Side-chain swaps in a minibinder against ribosomal protein eS6

The target is small ribosomal subunit protein eS6 from Halobacteriales.

Target sequence: MADFTVVVADPDEGATHQRAVDGQDANRFIGRSIGDEVDGSAVGLDGYTVEITGGSDTAGRPMREDVAGSALTSILVDGGTGFEPTREGERKRITVRGREVGEETRQINATIAERGERAVADLLGDGDADDTDDEGDE

Starting binder sequence: MTKAERNFLSDFNLTAKRYLMYMRRGEPEEAGMAMESFYRTVKPLFKKNPKLKELFFEGYEEVKKQ

Modelled complex:
């Protein structure tokens, strides 16, 4: 049974929401890839659409958009990768997870691609108590 | 901190733990990829919520020191 955390970025509200997803909802993500849209009902956002932007597997291997499939793959990289270079001019073999969500996925990063009519806080049942507590607490 | 800021740090910390694990193993390319994935996902939030940009870059600098 797939069981993973979805981090949903909401650019309109300037916030992230973390959702534990399992069972039938997780199945909605299986077979989708980075760049694909998923019906937001899978993360409790009925009427919304989310786009998969990345993720990692249970061992922490990052998913890589330019690698097909869901399997671990060794790739050869040159110099730095991603956000910051680590070694000048050196090529290194690294192991990454393919771009497709599978049973080994642990975390999915996603963003809201299309909004529904209801507020995210209302749909997630998150905003009533938590928003009030946030404003009252430092 | 607001709830949104605390949630963001909690989400950042998921990636930060992976970053540190890879750096300790001498695997900085994997560390960078994990951080980039999170950054790409949350970068669109920074215009609406500039505090998250500060939290991200401050957290990243702190993680790099460890």
């Amino acid at each position: 049974m797939a069981d993973f955390t979805v981090v949903v970025a909401d650019p309109d509200e300037g916030a992230t929401h973390q959702r534990a997803v399992d069972g039938q909802d997780a199945n909605r993500f299986i077979g989708r890839s980075i760049g694909d849209e998923v019906d937001g009902s899978a993360v409790g956002l009925d009427g919304y659409t989310v786009e998969i932007t990345g993720g990692s597997d249970t061992a922490g291997r990052p998913m890589r958009e330019d690698v097909a499939g869901s399997a671990l793959t060794s790739i050869l990289v040159d110099g730095g990768t991603g956000f910051e270079p680590t070694r000048e001019g050196e090529r290194k073999r690294i192991t990454v997870r393919g771009r497709e969500v599978g049973e080994e996925t642990r975390q999915i990063n996603a963003t809201i691609a299309e909004r529904g009519e209801r507020a995210v806080a209302d749909l997630l049942g998150d905003g009533d108590a938590d928003d009030t507590d946030d404003e009252g607490d430092e | 901190m607001t709830k949104a800021e605390r949630n963001f740090l909690s989400d950042f910390n998921l990636t930060a733990k992976r970053y540190l694990m890879y750096m300790r193993r001498g695997e900085p390319e994997e560390a960078g990829m994990a951080m980039e994935s999170f950054y790409r996902t949350v970068k669109p939030l920074f215009k609406k919520n500039p505090k998250l940009k500060e939290l991200f870059f401050e957290g990243y600098e702190e993680v790099k020191k460890q």

All structures and outcomes here are computed predictions rather than measurements, and real binding may differ.

The first variant, Asp11Ala in the binder's first helix, is predicted to be advantageous over the starting design. The aspartate rests against target Val7 and hydrogen-bonds to Thr16 and Gln18. Alanine keeps only the Val7 contact, while binder Ser10 picks up a bond to Gln18. A small nonpolar group may suit the valine better than a carboxylate, which is costly to strip of water. This variant becomes the current lead.

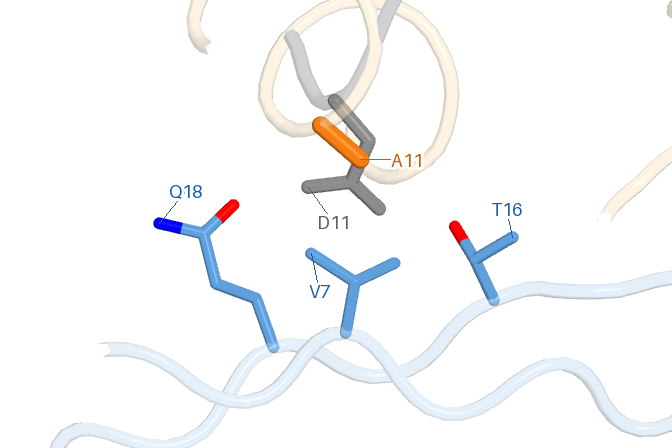
Asp11Ala, with the old side chain in gray, the new one in orange, and target Val7, Thr16 and Gln18 in blue. These views use one predicted model apiece and draw its polar contacts as dashes; some don't hold up in repeat predictions, and the text doesn't count them.

Arg25Glu, late in the first helix, is predicted to be neutral. The arginine sits close to target Arg61, another positive charge, whereas glutamate finds no steady partner. Removing an apparent repulsion brings no net gain, perhaps because the salt bridge from binder Glu30 to Arg61 also disappears. The current lead stays.

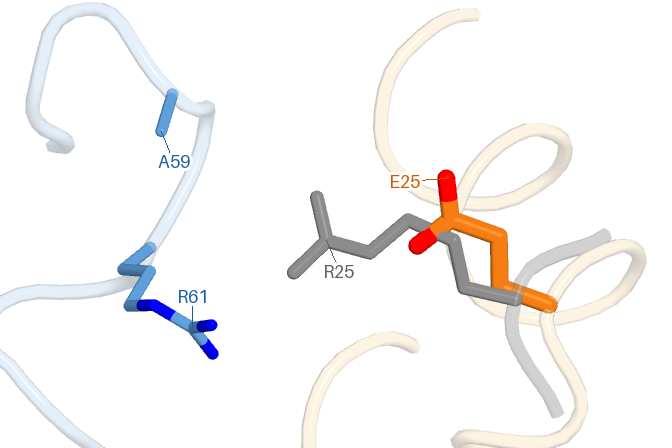
Arg25Glu beside target Ala59 and Arg61.

In the second helix, Arg40Gln is predicted to be tolerated, with no advantage. The salt bridge to target Glu65 goes, and glutamine makes no lasting contact in its place. That bridge seems to contribute little, as is common when water competes for the charges. The swap is not kept.

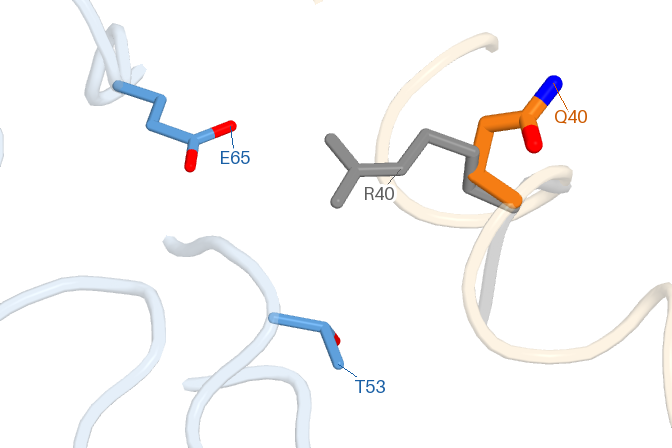
Arg40Gln with target Thr53 and Glu65.

The prediction for Pro28Leu, early in the second helix, is neutral. Proline only grazes target Glu84, while leucine settles against Pro85. Binder Glu27 and Glu29 lose their salt bridges to target Arg61 and Lys92, which may offset the new packing. The current lead keeps proline.

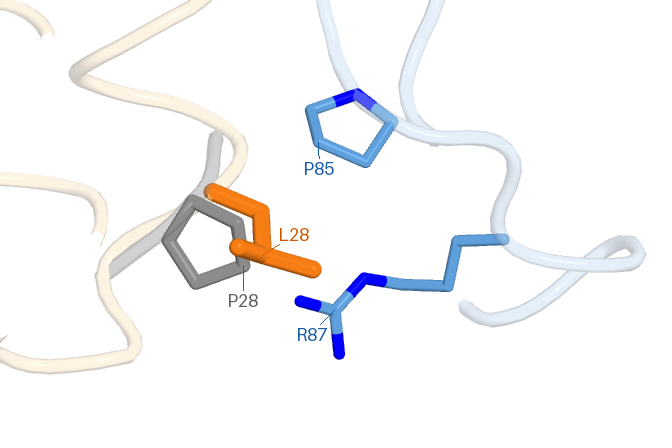
Pro28Leu near target Pro85 and Arg87.

Leu52Val, in the third helix, is predicted to be tolerated without benefit. Both side chains just brush target Gly14, so shortening this peripheral residue apparently removes little of value. Leucine stays.

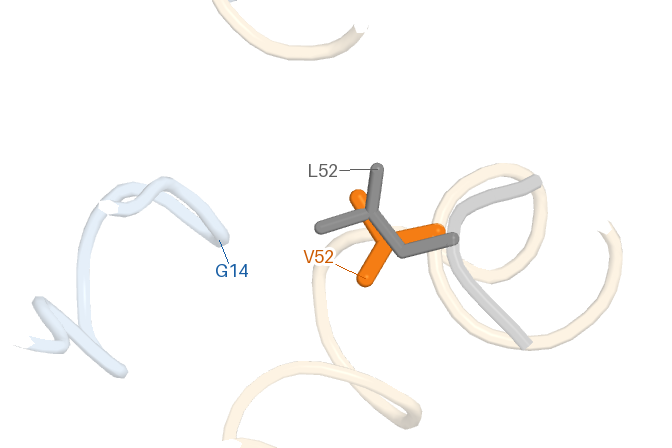
Leu52Val next to target Gly14.

Glu30Leu, in the second helix, is predicted to be beneficial. Glutamate forms a salt bridge with target Arg61 and touches Ile94. Leucine gives up the bridge and lies against both Pro62 and Ile94. Reaching more of this nonpolar patch may help, although polar contacts elsewhere drop out at the same time, which leaves the cause uncertain. The swap joins Asp11Ala in the current lead.

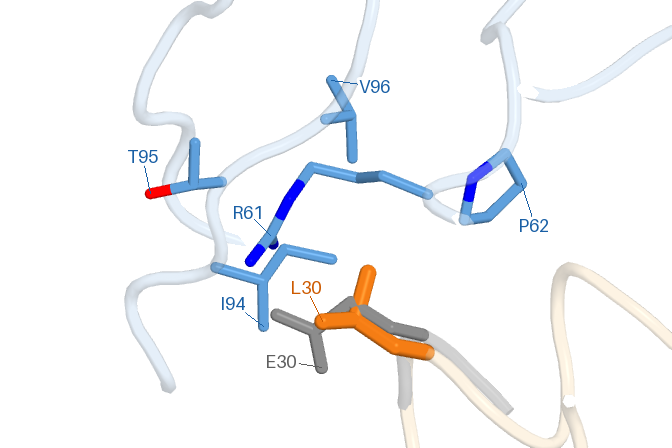
Glu30Leu among target Arg61, Pro62, Ile94, Thr95 and Val96.

Back in the first helix, Tyr22Asn is predicted to be advantageous. Tyrosine covers target Gly60 and Arg61 and bonds to the Arg61 backbone, whereas asparagine bonds to the backbone of Gly60. Binder Met21 now meets target Ala59 and Gly60, and binder Thr15 gains a hydrogen bond to target Gln107. The smaller side chain plausibly lets the helix sit more snugly against this loop. The swap is carried forward.

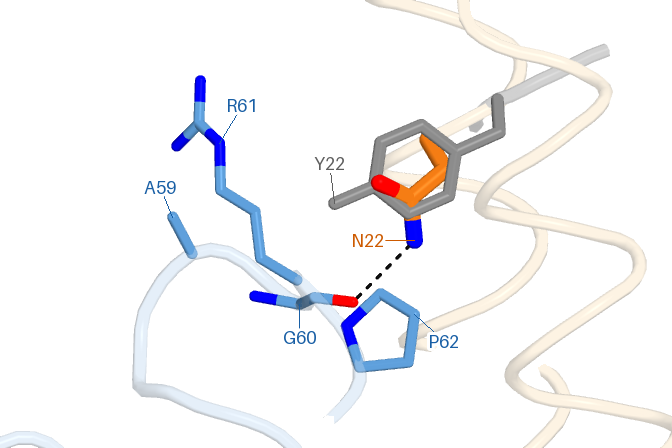
Tyr22Asn along target Ala59, Gly60, Arg61 and Pro62.

The double swap Asn7Ile/Asn49Met is predicted to be deleterious. In the first helix, Asn7 has a backbone hydrogen bond to target Thr16, while isoleucine only skims Thr16 and Gln18. In the loop after the second helix, methionine still touches target Gly14 but lacks the asparagine's bond to its backbone. Either loss could matter, and the variant cannot separate them. Neither swap is kept.

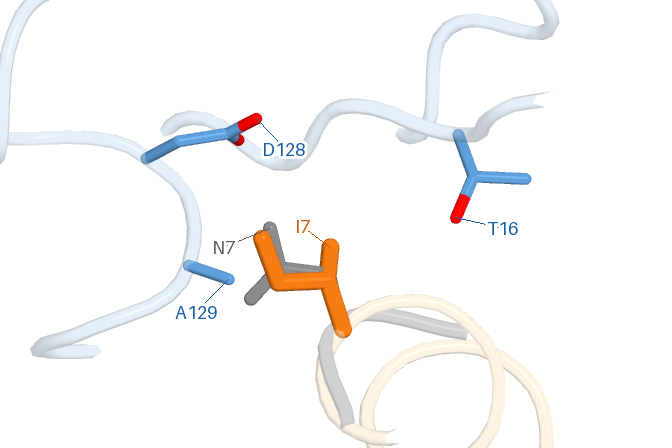
Asn7Ile with target Thr16, Asp128 and Ala129.

For Gly32Thr, in the second helix, the predicted effect is neutral. Glycine lies at the fringe of target Thr81, Gly82 and Phe83, and threonine makes similarly faint contact with Thr81 and Glu84. There seems to be room for a side chain here but little for it to grip. The current lead is unchanged.

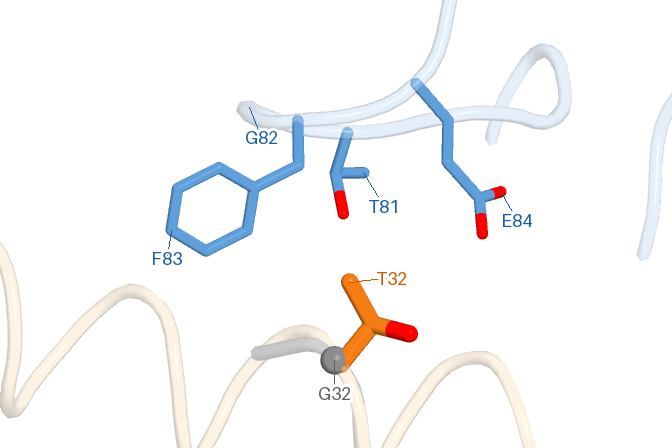
Gly32Thr facing target Thr81, Gly82, Phe83 and Glu84.

Leu30Glu, which restores the starting residue, is predicted to be neutral. This time glutamate touches both target Pro62 and Ile94, as leucine does, and adds a hydrogen bond to the Thr95 backbone. The earlier advantage of leucine therefore seems to depend on context: with Asn22 now in the binder, either side chain reaches the patch. Covering it may matter more than being hydrophobic throughout. The current lead retains Leu30.

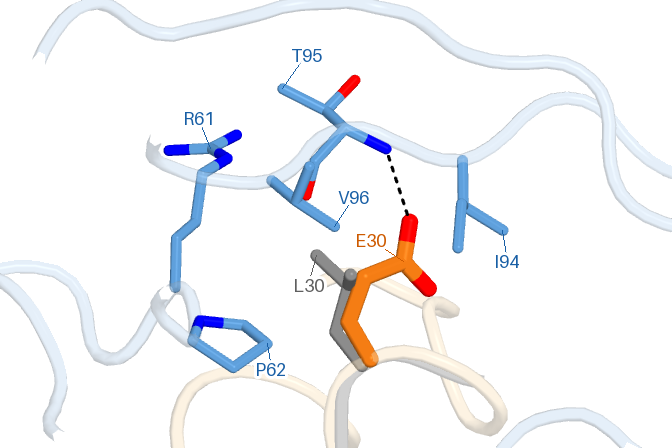
Leu30Glu among target Arg61, Pro62, Ile94, Thr95 and Val96.

The loop swap Asn49Arg is predicted to be tolerated, though no better than the current lead. Arginine preserves the contact and backbone hydrogen bond with target Gly14 and also bonds to the Glu13 backbone. Set beside the methionine variant, this is consistent with a preference for a hydrogen-bond donor, without proving one. Asparagine remains.

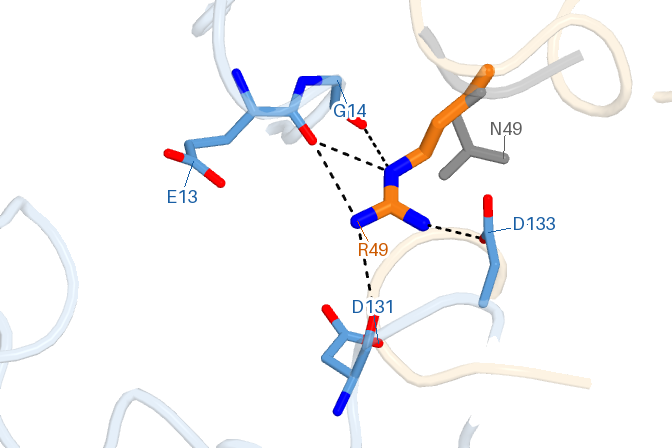
Asn49Arg with target Glu13, Gly14, Asp131 and Asp133.

Glu29Tyr/Ala34Ile, a pair of swaps in the second helix, is predicted to be beneficial. Glu29 contacts target Thr81 and Ile94 and forms a salt bridge with Lys92. Tyrosine gives up the bridge and the Thr81 contacts, spreading across Gly80, Glu84, Lys92 and Ile94. At position 34, isoleucine turns alanine's glancing touch on target Pro62 into firmer packing. Binder Arg18 also gains hydrogen bonds to target Ser56 and the Asp57 backbone. The larger side chains probably fill the interface better, but neither can be credited alone. Both enter the current lead.

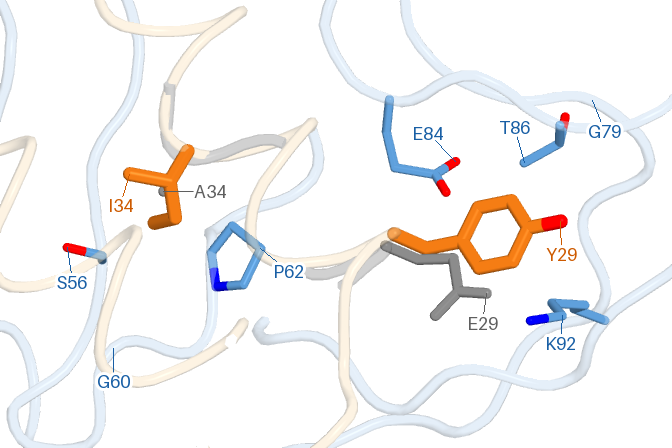
Glu29Tyr/Ala34Ile with target Ser56, Gly60, Pro62, Gly79, Glu84, Thr86 and Lys92.

In the same helix, Met33Val is predicted to be damaging. Methionine extends to target Pro62, Arg64 and Val96, while valine reaches only Pro62. Both residues are hydrophobic, so the likely difference is the length and flexibility of methionine, which the current lead keeps.

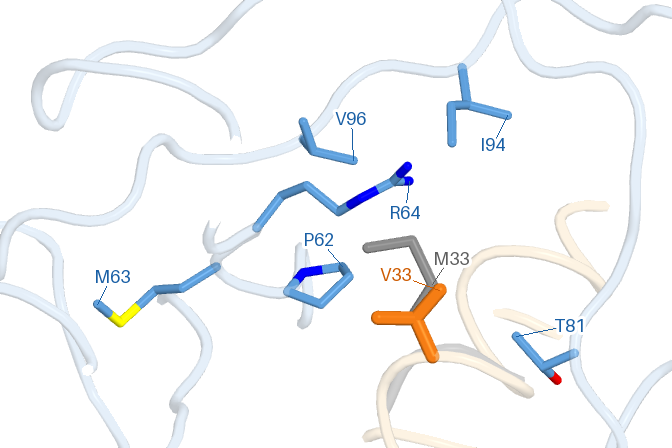
Met33Val among target Pro62, Met63, Arg64, Thr81, Ile94 and Val96.

Leu52Tyr is predicted to be strongly deleterious. Where leucine lightly meets target Gly14 and Ala15, tyrosine presses against Gly14 and bonds to its backbone. Binder Asn49 loses its own bond to that backbone, and distant contacts shift: binder Ala11 loses a backbone bond to target Gln18, while binder Tyr19 and Tyr60 replace Tyr29 at target Glu84. Since valine is tolerated here, the bulky ring may be disturbing how the binder sits. New hydrogen bonds need not mean a better design, and the swap is dropped.

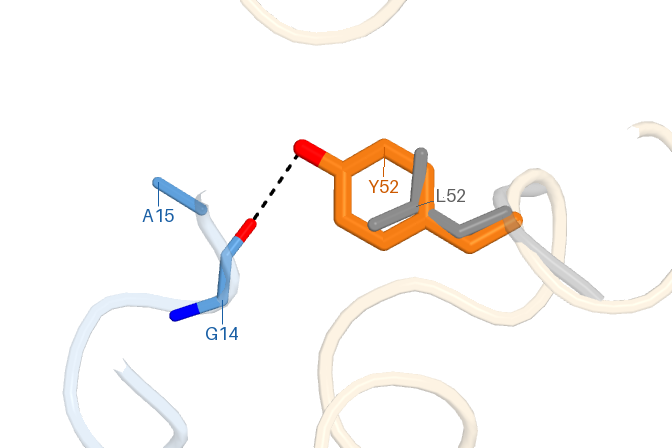
Leu52Tyr next to target Gly14 and Ala15.

Thr41Lys, in the second helix, is predicted to be severely damaging. Threonine hydrogen-bonds to target Thr53 and nestles against Asn109. With lysine, the binder is modelled in a different pose, where the new side chain lies against target Val7. A long, charged residue probably cannot fit the site that threonine occupies on these strands. Thr41 stays.

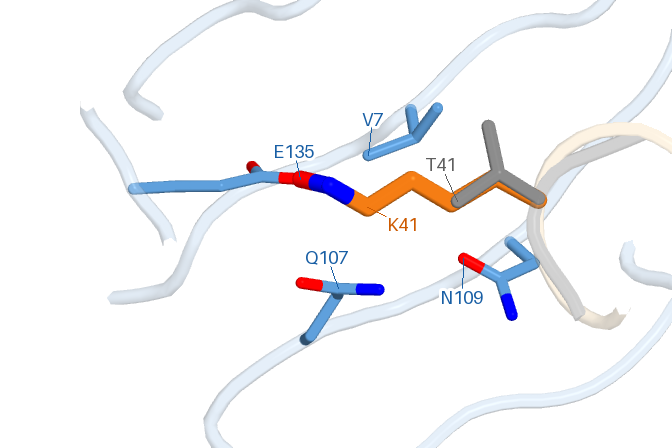
Thr41Lys, with the old binder laid onto the new pose, near target Val7, Gln107, Asn109 and Glu135.

A deleterious effect is predicted for Phe8Asn, in the first helix. Phenylalanine hardly reaches target Thr16, whereas asparagine bonds to both its side chain and its backbone. However, binder Ala11 loses its contacts with target Val7 and Gln18, and binder Pro44 parts from target Pro11. These losses may outweigh the new bonds, and the ring might also support the binder's own fold, though the contacts cannot show that. Phenylalanine is retained.

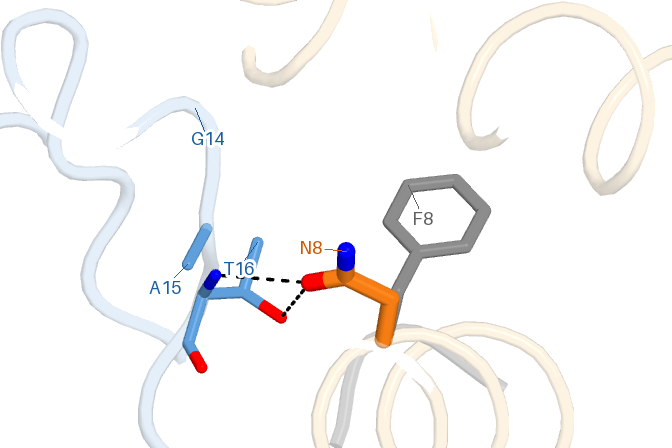
Phe8Asn beside target Gly14, Ala15 and Thr16.

Ser37Asp, in the second helix, is predicted to be neutral. Aspartate keeps serine's hydrogen bond to target Asn109, touches Gly54 and bonds to the Gly55 backbone, while binder Tyr29 loses contact with target Glu84. The cost of partly burying a charge may cancel the added contacts. The swap is not carried forward.

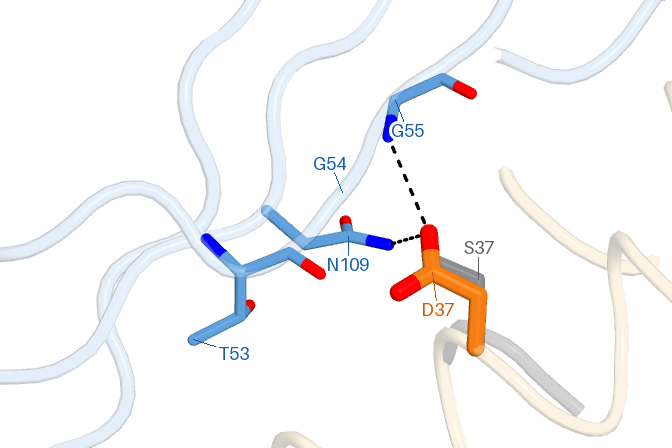
Ser37Asp with target Thr53, Gly54, Gly55 and Asn109.

The best design overall carries Asp11Ala/Tyr22Asn/Glu29Tyr/Leu at 30 from the Glu30Leu swap, together with Ala34Ile. The combination is predicted to be highly advantageous over the start, and its interface is modelled with confidence.

Final binder sequence: MTKAERNFLSAFNLTAKRYLMNMRRGEPYLAGMIMESFYRTVKPLFKKNPKLKELFFEGYEEVKKQ

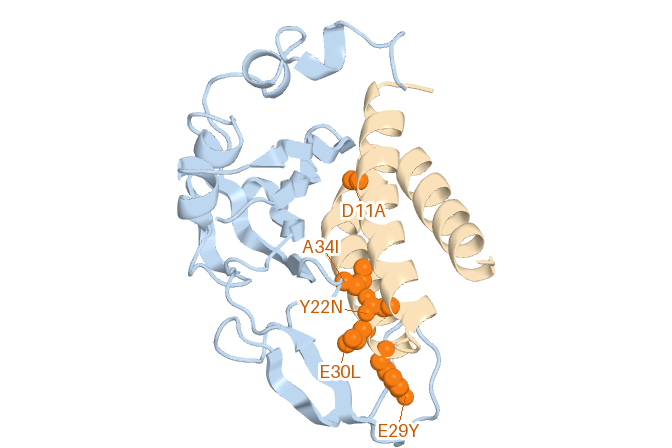
The whole final complex, with the target in pale blue, the binder in pale orange and the side chains that differ from the start as orange spheres.

Against this target, the predictions favor a second helix that covers the patch around target Pro62, Ile94 and Val96. That means a long, flexible methionine at binder position 33, Tyr29 and Ile34 as a pair, and a residue at 30 that reaches Pro62 and Ile94, whether leucine or, in a suitable context, glutamate. Farther along, they favor a small polar Thr41 against target Thr53 and Asn109. Binder Met35, Tyr39, Phe56 and Tyr60 gather around target Phe83, and binder Leu45 lies against the target loop around Pro11, although no variant tests these positions.

In the first helix, the predictions favor a small nonpolar residue at 11 against target Val7, a compact hydrogen-bonding residue at 22 beside target Gly60, and phenylalanine over asparagine at 8. Position 49 accepts asparagine or arginine, each bonding to the target's Gly14 backbone, and position 52 suits a modest aliphatic side chain. The changes to avoid are lysine at 41 and tyrosine at 52 above all, followed by valine at 33, asparagine at 8 and the Asn7Ile/Asn49Met pair. Several salt bridges appear dispensable, and an added hydrogen bond is best judged by what happens to the rest of the interface.